The target is a DUF2922 domain-containing protein from Globicatella. Its site combines an exposed strand, a helical face and an adjoining loop.

Target sequence: MAEVTTTNLELQIKNAAGKAKVVRVPEPSLGLDRVTTEKAAQDLIEANIFVDDSGDPYVTNVGARYVKRTVDEIYNVENEPAV

Starting nanobody: QVQLVESGGGSVQPGESLRLSCQASGRISSFVYMAWYRQAPGKQRELVARITSGGRTEYGDSAWGRFTISRDNTRNTVYLQMTSLNVEDTAVYYCNGLVLDPYDPNVLDNYWGRGTQVTVSS

Predicted starting complex, target first:
């Protein structure tokens, strides 16, 4: 049994209606600082006018975080040798 | 999951042209935009061009008037036509895509390609 850990960078944004939205960056550079992540989120806000069906654009730059997810697989028949 | 694969990079002389391609592989239910960024040695990555799902384009200051972004919706492919290249255009060019997550409407997935080298030298 092996654990698999993946890391995503999440840019936390709110749309004009105040709803929380997340921009998920897979395979991010590690160790990014506030200046870099804040600029990335601001660029996305400025680039994107409509991101959901309601027509509410992303407008508020809330924060950024790394999110690690660990999967400890109990079994998966596709990872087993053929009999 | 989406993969972005760039092609069309290479070495050219000043004044010549190149066309970069970025093909999205895998399933894309919808994208918000696709873009080209570049990073020269010792410099920060900068926006070159962006095209939205509706066809609106935006250009970075370094690309204005010389580069054209376009897309082929049937192939999920975005192009960057670069003309009048000069030595300062030497960089790794990255494809970027912002895609609506098919399972969570509050999540957008931001994908990057591995980059293609463009070298302009005499």
């Amino acid at each position: 049994m092996a654990e698999v850990t993946t890391t995503n960078l999440e840019l936390q944004i709110k749309n004009a209606a105040g709803k929380a939205k997340v921009v998920r960056v897979p395979e991010p550079s590690l160790g990014l600082d506030r200046v870099t992540t804040e600029k990335a989120a601001q660029d996305l806000i400025e680039a994107n006018i409509f991101v959901d069906d309601s027509g509410d654009p992303y407008v508020t730059n809330v924060g950024a975080r790394y999110v690690k997810r660990t999967v400890d697989e109990i079994y998966n028949v596709e990872n087993e040798p053929a009999v | 999951q989406v993969q972005l694969v760039e092609s069309g990079g290479g070495s050219v002389q000043p004044g010549e042209s190149l066309r970069l391609s970025c093909q999205a592989s895998g399933r894309i239910s919808s994208f918000v935009y696709m873009a080209w960024y570049r990073q020269a040695p010792g410099k920060q990555r900068e926006l070159v061009a962006r095209i939205t799902s509706g066809g609106r384009t935006e250009y970075g200051d370094s690309a204005w008037g010389r580069f054209t972004i376009s897309r082929d919706n049937t192939r999920n492919t975005v192009y960057l036509q670069m003309t009048s290249l000069n030595v300062e255009d030497t960089a790794v060019y990255y494809c970027n895509g912002l895609v609506l997550d098919p399972y969570d409407p509050n999540v957008l997935d931001n994908y990057w390609g591995r980059g293609t080298q463009v070298t302009v030298s005499s």

Numbering is sequential along each chain, without an antibody scheme. The binder's CDR3 pairs with the target strand carrying K21 and R24, while CDR1 and CDR2 meet the target helix at L44 and A47. All structures and binding effects here are computed, not measured, and may be mistaken.

Problem: What happens when the starting binder takes R to D at position 50 and Y to D at position 111?

Solution: The predicted effect is strongly negative. Binder R50 and Y111 originally rest against target A47 and P26, and the candidate has no reliable pose. Short acids probably replace that packing poorly.

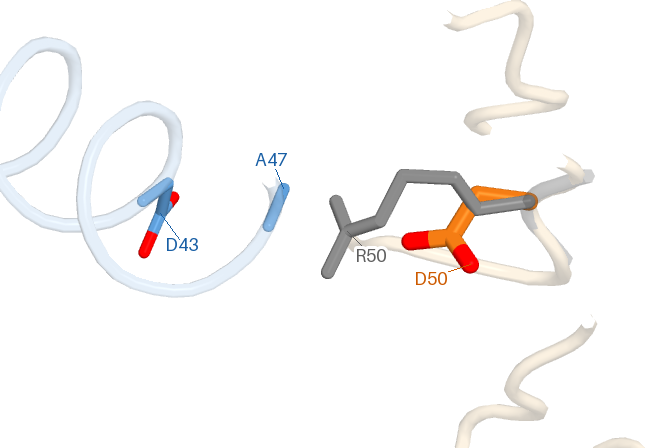
R to D at position 50, overlaid on the earlier pose near target D43 and A47, with the old side chain gray, the new orange and target residues blue. Here and below, any dashes link polar atoms that lie close in one sampled model; a bond that most other predictions lack is treated as absent in the text.

Problem: What about R to F at position 50 with N to D at position 106?

Solution: This is predicted to boost binding and becomes the running best. Binder F50 keeps the contact with target A47. In CDR3, D106 retains the backbone bond to target V22 and trades a hydrogen bond to K21 for salt bridges with K19 and K21. An acid plausibly suits these lysines, though either edit could be responsible.

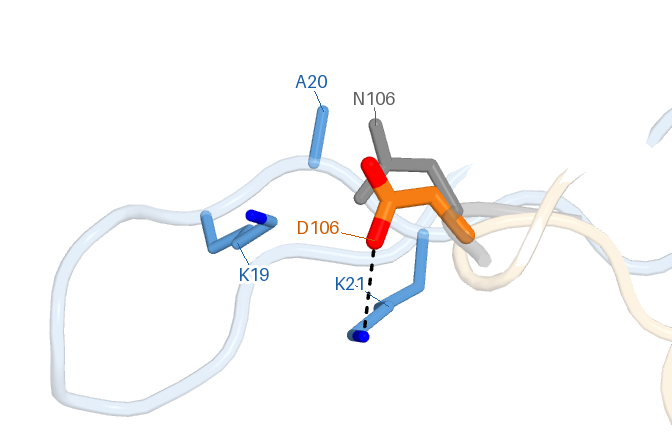
N to D at position 106, with target K19, A20 and K21.

Problem: How does N to K at position 110 fare?

Solution: Predicted binding diminishes. This CDR3 residue keeps its backbone bond to target R24 and adds contact with V23, but binder Y33 and L98 lose contacts with the helix. The longer side chain may displace them.

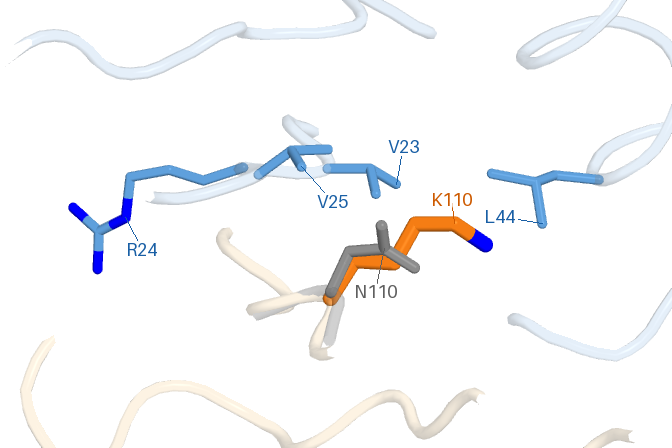
N to K at position 110, with target V23, R24, V25 and L44.

Problem: What follows from V to I at position 107 and N to A at position 110?

Solution: The predicted effect is neutral, so neither edit is kept. Binder residue 107 still lies against target R24, and residue 110 still touches V25 and bonds to R24 through the backbone.

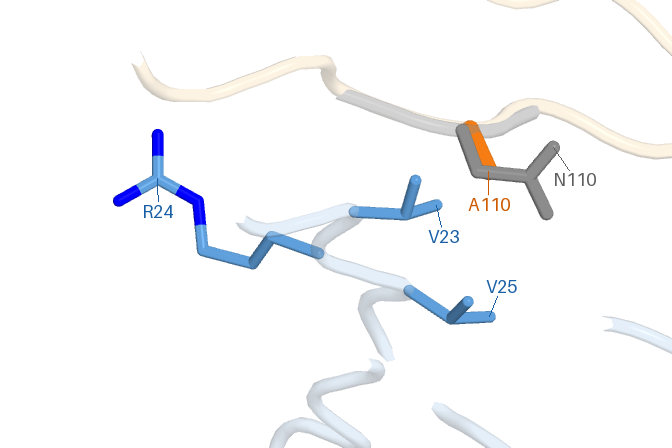
N to A at position 110, with target V23, R24 and V25.

Problem: And L to Y at position 98 with V to A at position 107?

Solution: The pair is predicted to diminish binding. Binder Y98 meets target V23 and L44 as leucine does, but A107 only grazes R24, and binder Y33 loses target L44. Reduced packing may be the cost.

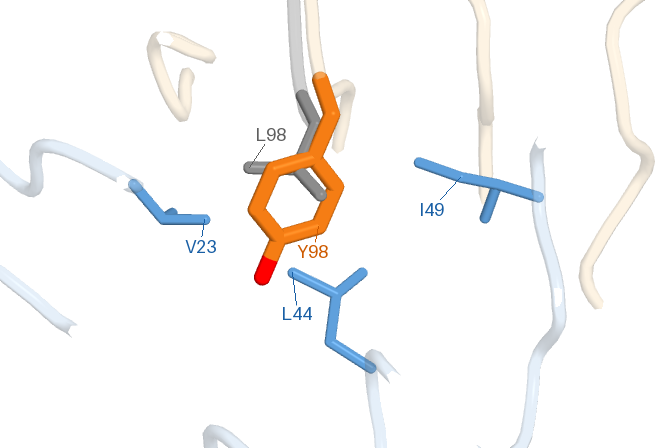
L to Y at position 98, with target V23, L44 and I49.

Problem: What do T to I at position 52 and D to W at position 101 do?

Solution: Their predicted effect is negative. Residue 52, in CDR2, hardly reaches target A47 and I49 in either form. In CDR3, W101 replaces a salt bridge to target R24 with packing, a possible cause that this pair cannot isolate.

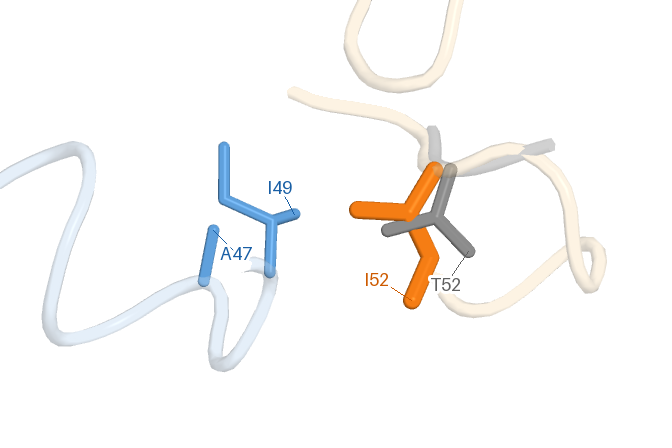
T to I at position 52, with target A47 and I49.

Problem: What comes of V to E at position 107?

Solution: It is predicted to diminish binding sharply. Binder E107 keeps the packing against target R24 and even adds a salt bridge, so its own contacts do not explain the result. Elsewhere, binder L98 and D106 lose packing against target L44 and K21, respectively.

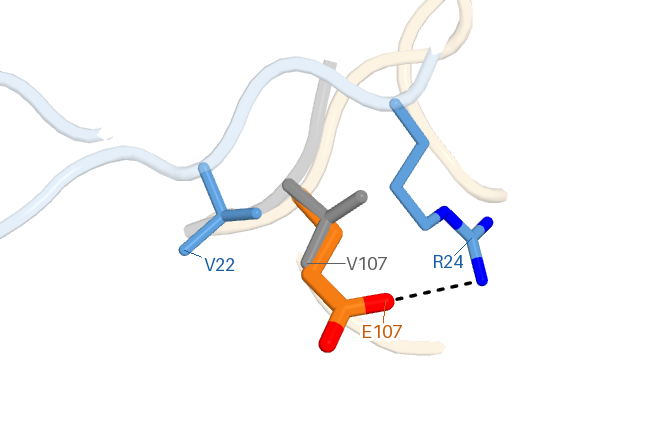
V to E at position 107, with target V22 and R24.

Problem: How about F to I at position 50 with D to W at position 106?

Solution: The predicted effect is strongly negative, with no dependable pose. The edits remove the binder's ring beside target A47 and its acid beside K19 and K21, and either loss could matter.

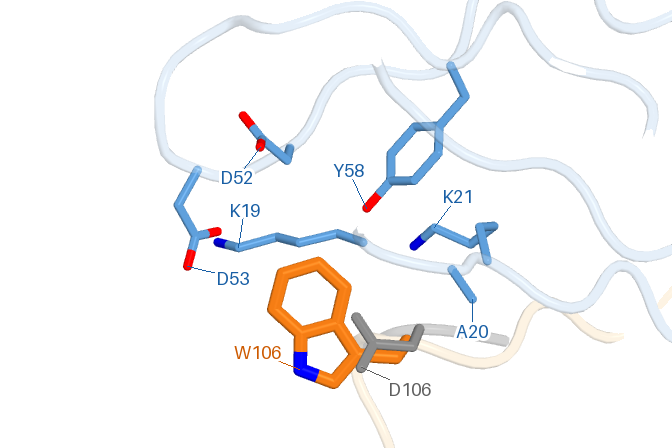
D to W at position 106, with target K19, K21, D52 and Y58.

Problem: Where do D to T at position 101 and D to Y at position 106 lead?

Solution: Modelled binding diminishes greatly, and the binder's placement becomes uncertain. Neutral side chains cannot reproduce the salt bridges from binder D101 to target R24 and from D106 to the lysines, which may be why.

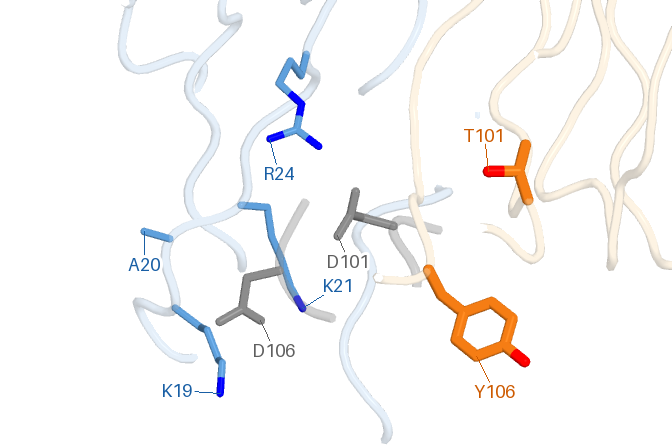
D to T at position 101 and D to Y at position 106, overlaid on the earlier pose near target K19, K21 and R24.

Problem: What if Y to D at position 33 accompanies D to N at position 101?

Solution: A large negative effect is predicted, and no clear pose emerges. Binder Y33, in CDR1, otherwise covers target L44, A47 and I49, a nonpolar patch unlikely to welcome an acid. The salt bridge from binder D101 to target R24 is also forfeited.

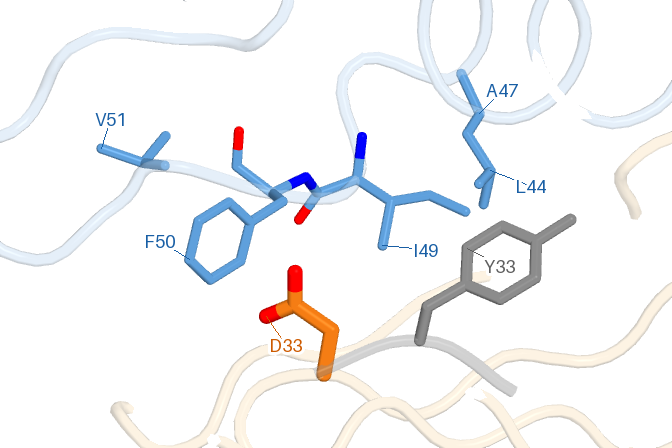
Y to D at position 33, with target L44, A47 and I49.

Problem: What does N to I at position 110 do?

Solution: It is predicted to diminish binding. Binder I110 adds contact with target V23, but D106 loses its bridge to target K19 and its packing against K21. As with lysine, bulk here may disturb contacts elsewhere.

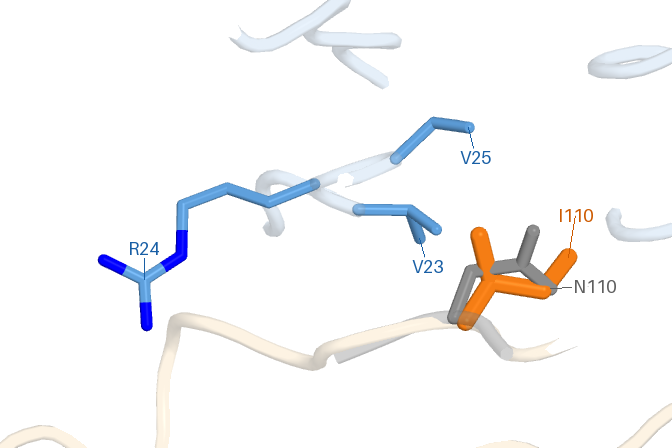
N to I at position 110, with target V23, R24 and V25.

Problem: And L to W at position 108?

Solution: Predicted binding is essentially unchanged, and leucine stays. Binder W108 preserves the backbone bonds to target V22 and R24 and the contact with target F50, while exchanging V23 for K21. The strand pairing seems to tolerate the ring.

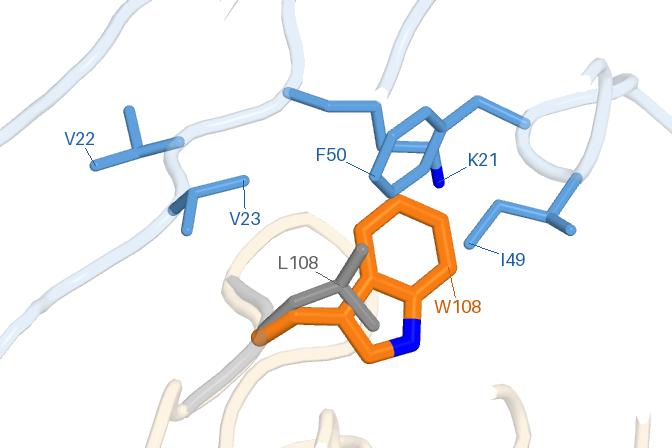
L to W at position 108, with target K21, V23 and F50.

Problem: How do D to Y at position 106 and D to N at position 109 fare?

Solution: The predicted effect is strongly negative, leaving no trustworthy pose. The binder gives up acids that pair with target K19, K21 and R24. Losing D106 is a recurring suspect, though never tested alone.

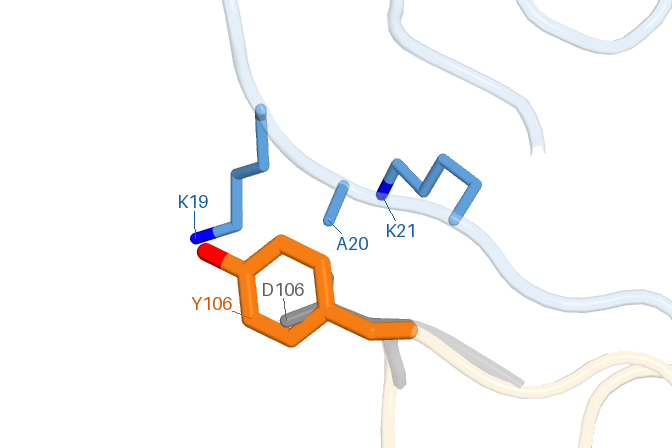
D to Y at position 106, overlaid on the earlier pose near target K19, A20 and K21.

Problem: What about D to W at position 109?

Solution: The edit is predicted to boost binding and joins the running best. Binder W109 lies against target R24 and P26, while both residues 109 and 101 lose their salt bridges to R24. A broad ring against arginine and proline apparently outweighs those charge pairs.

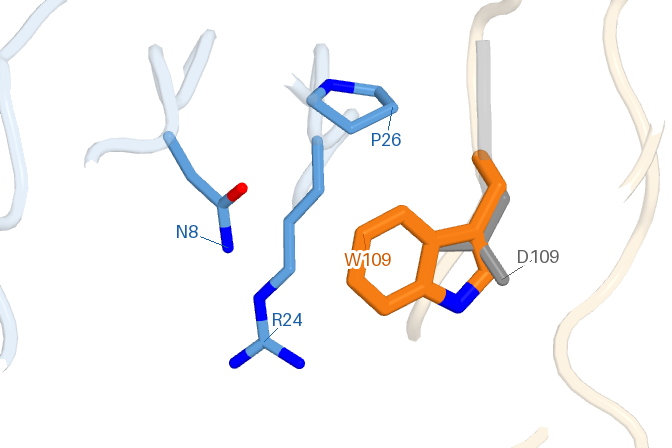
D to W at position 109, with target N8, R24 and P26.

Problem: What follows from S to R at position 53?

Solution: The predicted effect is neutral, and serine stays. This CDR2 position goes from no stable contact to a salt bridge with target D53. The cost of ordering and desolvating arginine may cancel the gain.

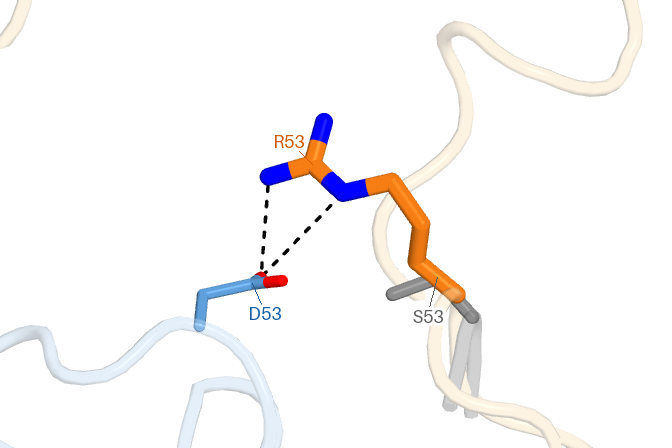
S to R at position 53, with target D53.

Problem: How does Y to F at position 33 fare?

Solution: Its predicted effect is negative. Binder F33 keeps target I49 but loses L44 and A47, and binder R56 loses its hydrogen bond to the A47 backbone. The tyrosine hydroxyl may help seat this region against the helix.

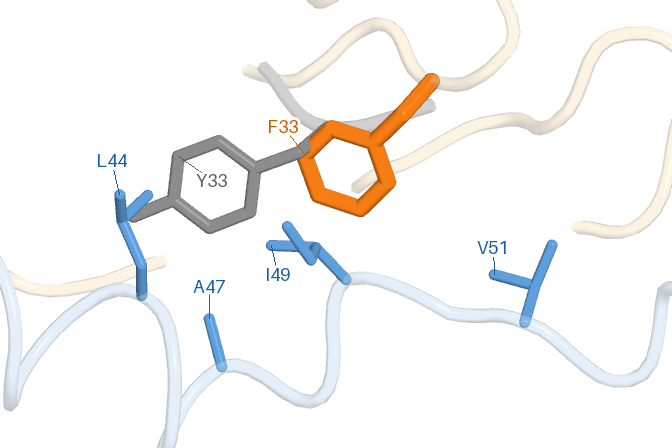
Y to F at position 33, with target L44, A47 and I49.

Problem: With W109 in the binder, what do V to I at position 107 and N to A at position 110 do?

Solution: The predicted effect is now positive, and both enter the running best. Binder I107 keeps target R24 but loses V22, while A110 keeps its backbone bond to R24 and sheds packing against V23 and V25. These contacts do not explain the gain, but the same pair is neutral earlier, so context appears to matter.

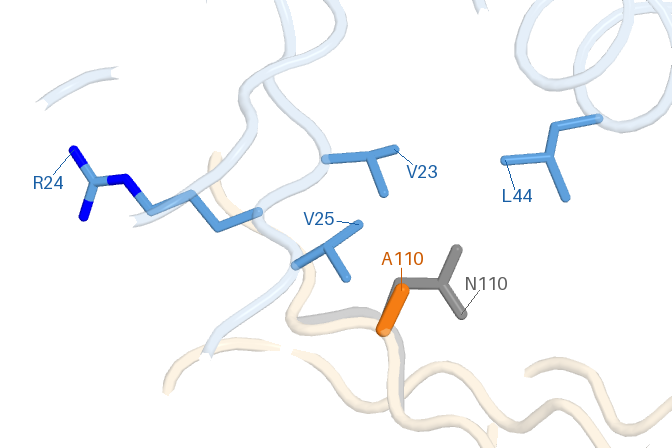
N to A at position 110, with target V23, R24, V25 and L44.

Problem: What comes of Y to K at position 33 with L to I at position 108?

Solution: This candidate is predicted to diminish binding greatly. Binder I108 preserves leucine's contacts, whereas K33 loses target L44 and A47, and binder R56 and L98 also let go of the helix. Charge on the nonpolar patch seems the likelier cause.

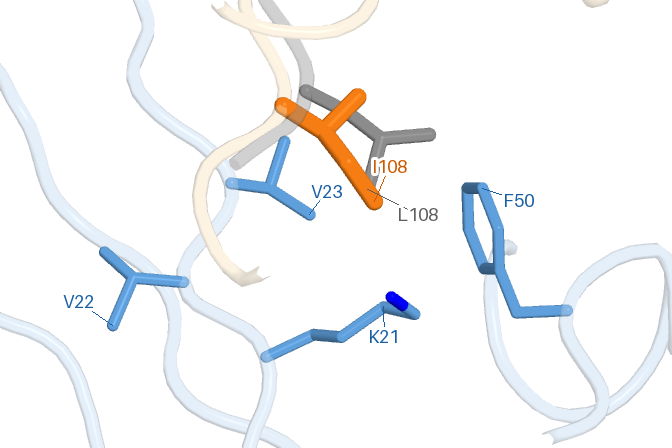
L to I at position 108, with target V22, V23 and F50.

Problem: And Y to R at position 33 with D to I at position 106?

Solution: The predicted effect is strongly negative. Binder R33 merely brushes target L44, and I106 keeps the backbone bond to target V22 but loses the salt bridge to K21. Both helix and strand contacts probably suffer.

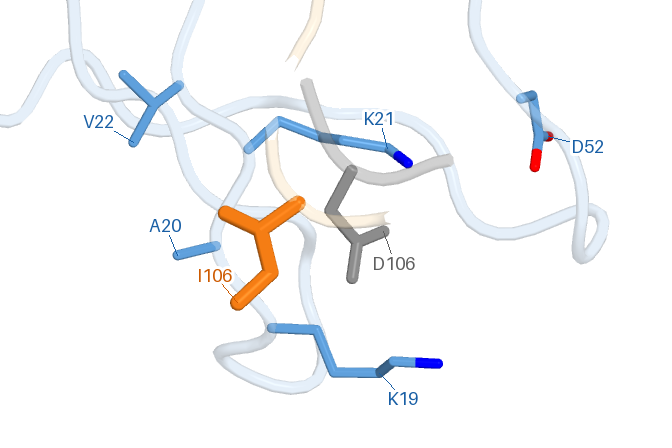
D to I at position 106, with target K21, V22 and D52.

The overall best carries R to F at position 50, N to D at position 106, V to I at position 107, D to W at position 109 and N to A at position 110. Together they are predicted to boost binding greatly over the start, with a confidently modelled interface.

Final sequence: QVQLVESGGGSVQPGESLRLSCQASGRISSFVYMAWYRQAPGKQRELVAFITSGGRTEYGDSAWGRFTISRDNTRNTVYLQMTSLNVEDTAVYYCNGLVLDPYDPDILWAYWGRGTQVTVSS

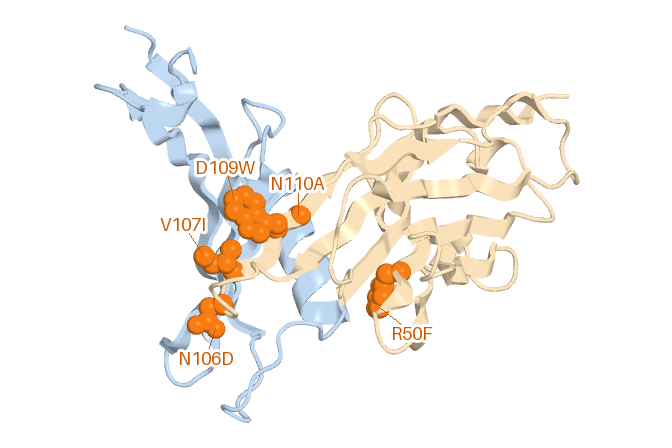
The final complex, with the target pale blue, the binder pale orange and side chains that differ from the start as orange spheres.

The predictions favor a CDR3 whose backbone pairs with target V22 and R24 through positions 106, 108 and 110. Along it they favor an acid at 106 facing target K21, aliphatic bulk at 107 against R24, leucine or tryptophan at 108 against target F50, and a small residue at 110. Rings at 109 and 111 cover target P26, and W109 is the only gain isolated to one edit. At the target helix, they favor binder Y33, F50 and L98 for packing, supported by hydrogen bonds from binder Y37 and R56 to target D43 and A47.

They disfavor replacing binder Y33, placing glutamate at 107, or putting lysine or isoleucine at 110, as well as every combination tried that removes D106. An added salt bridge alone is no assurance of better predicted binding.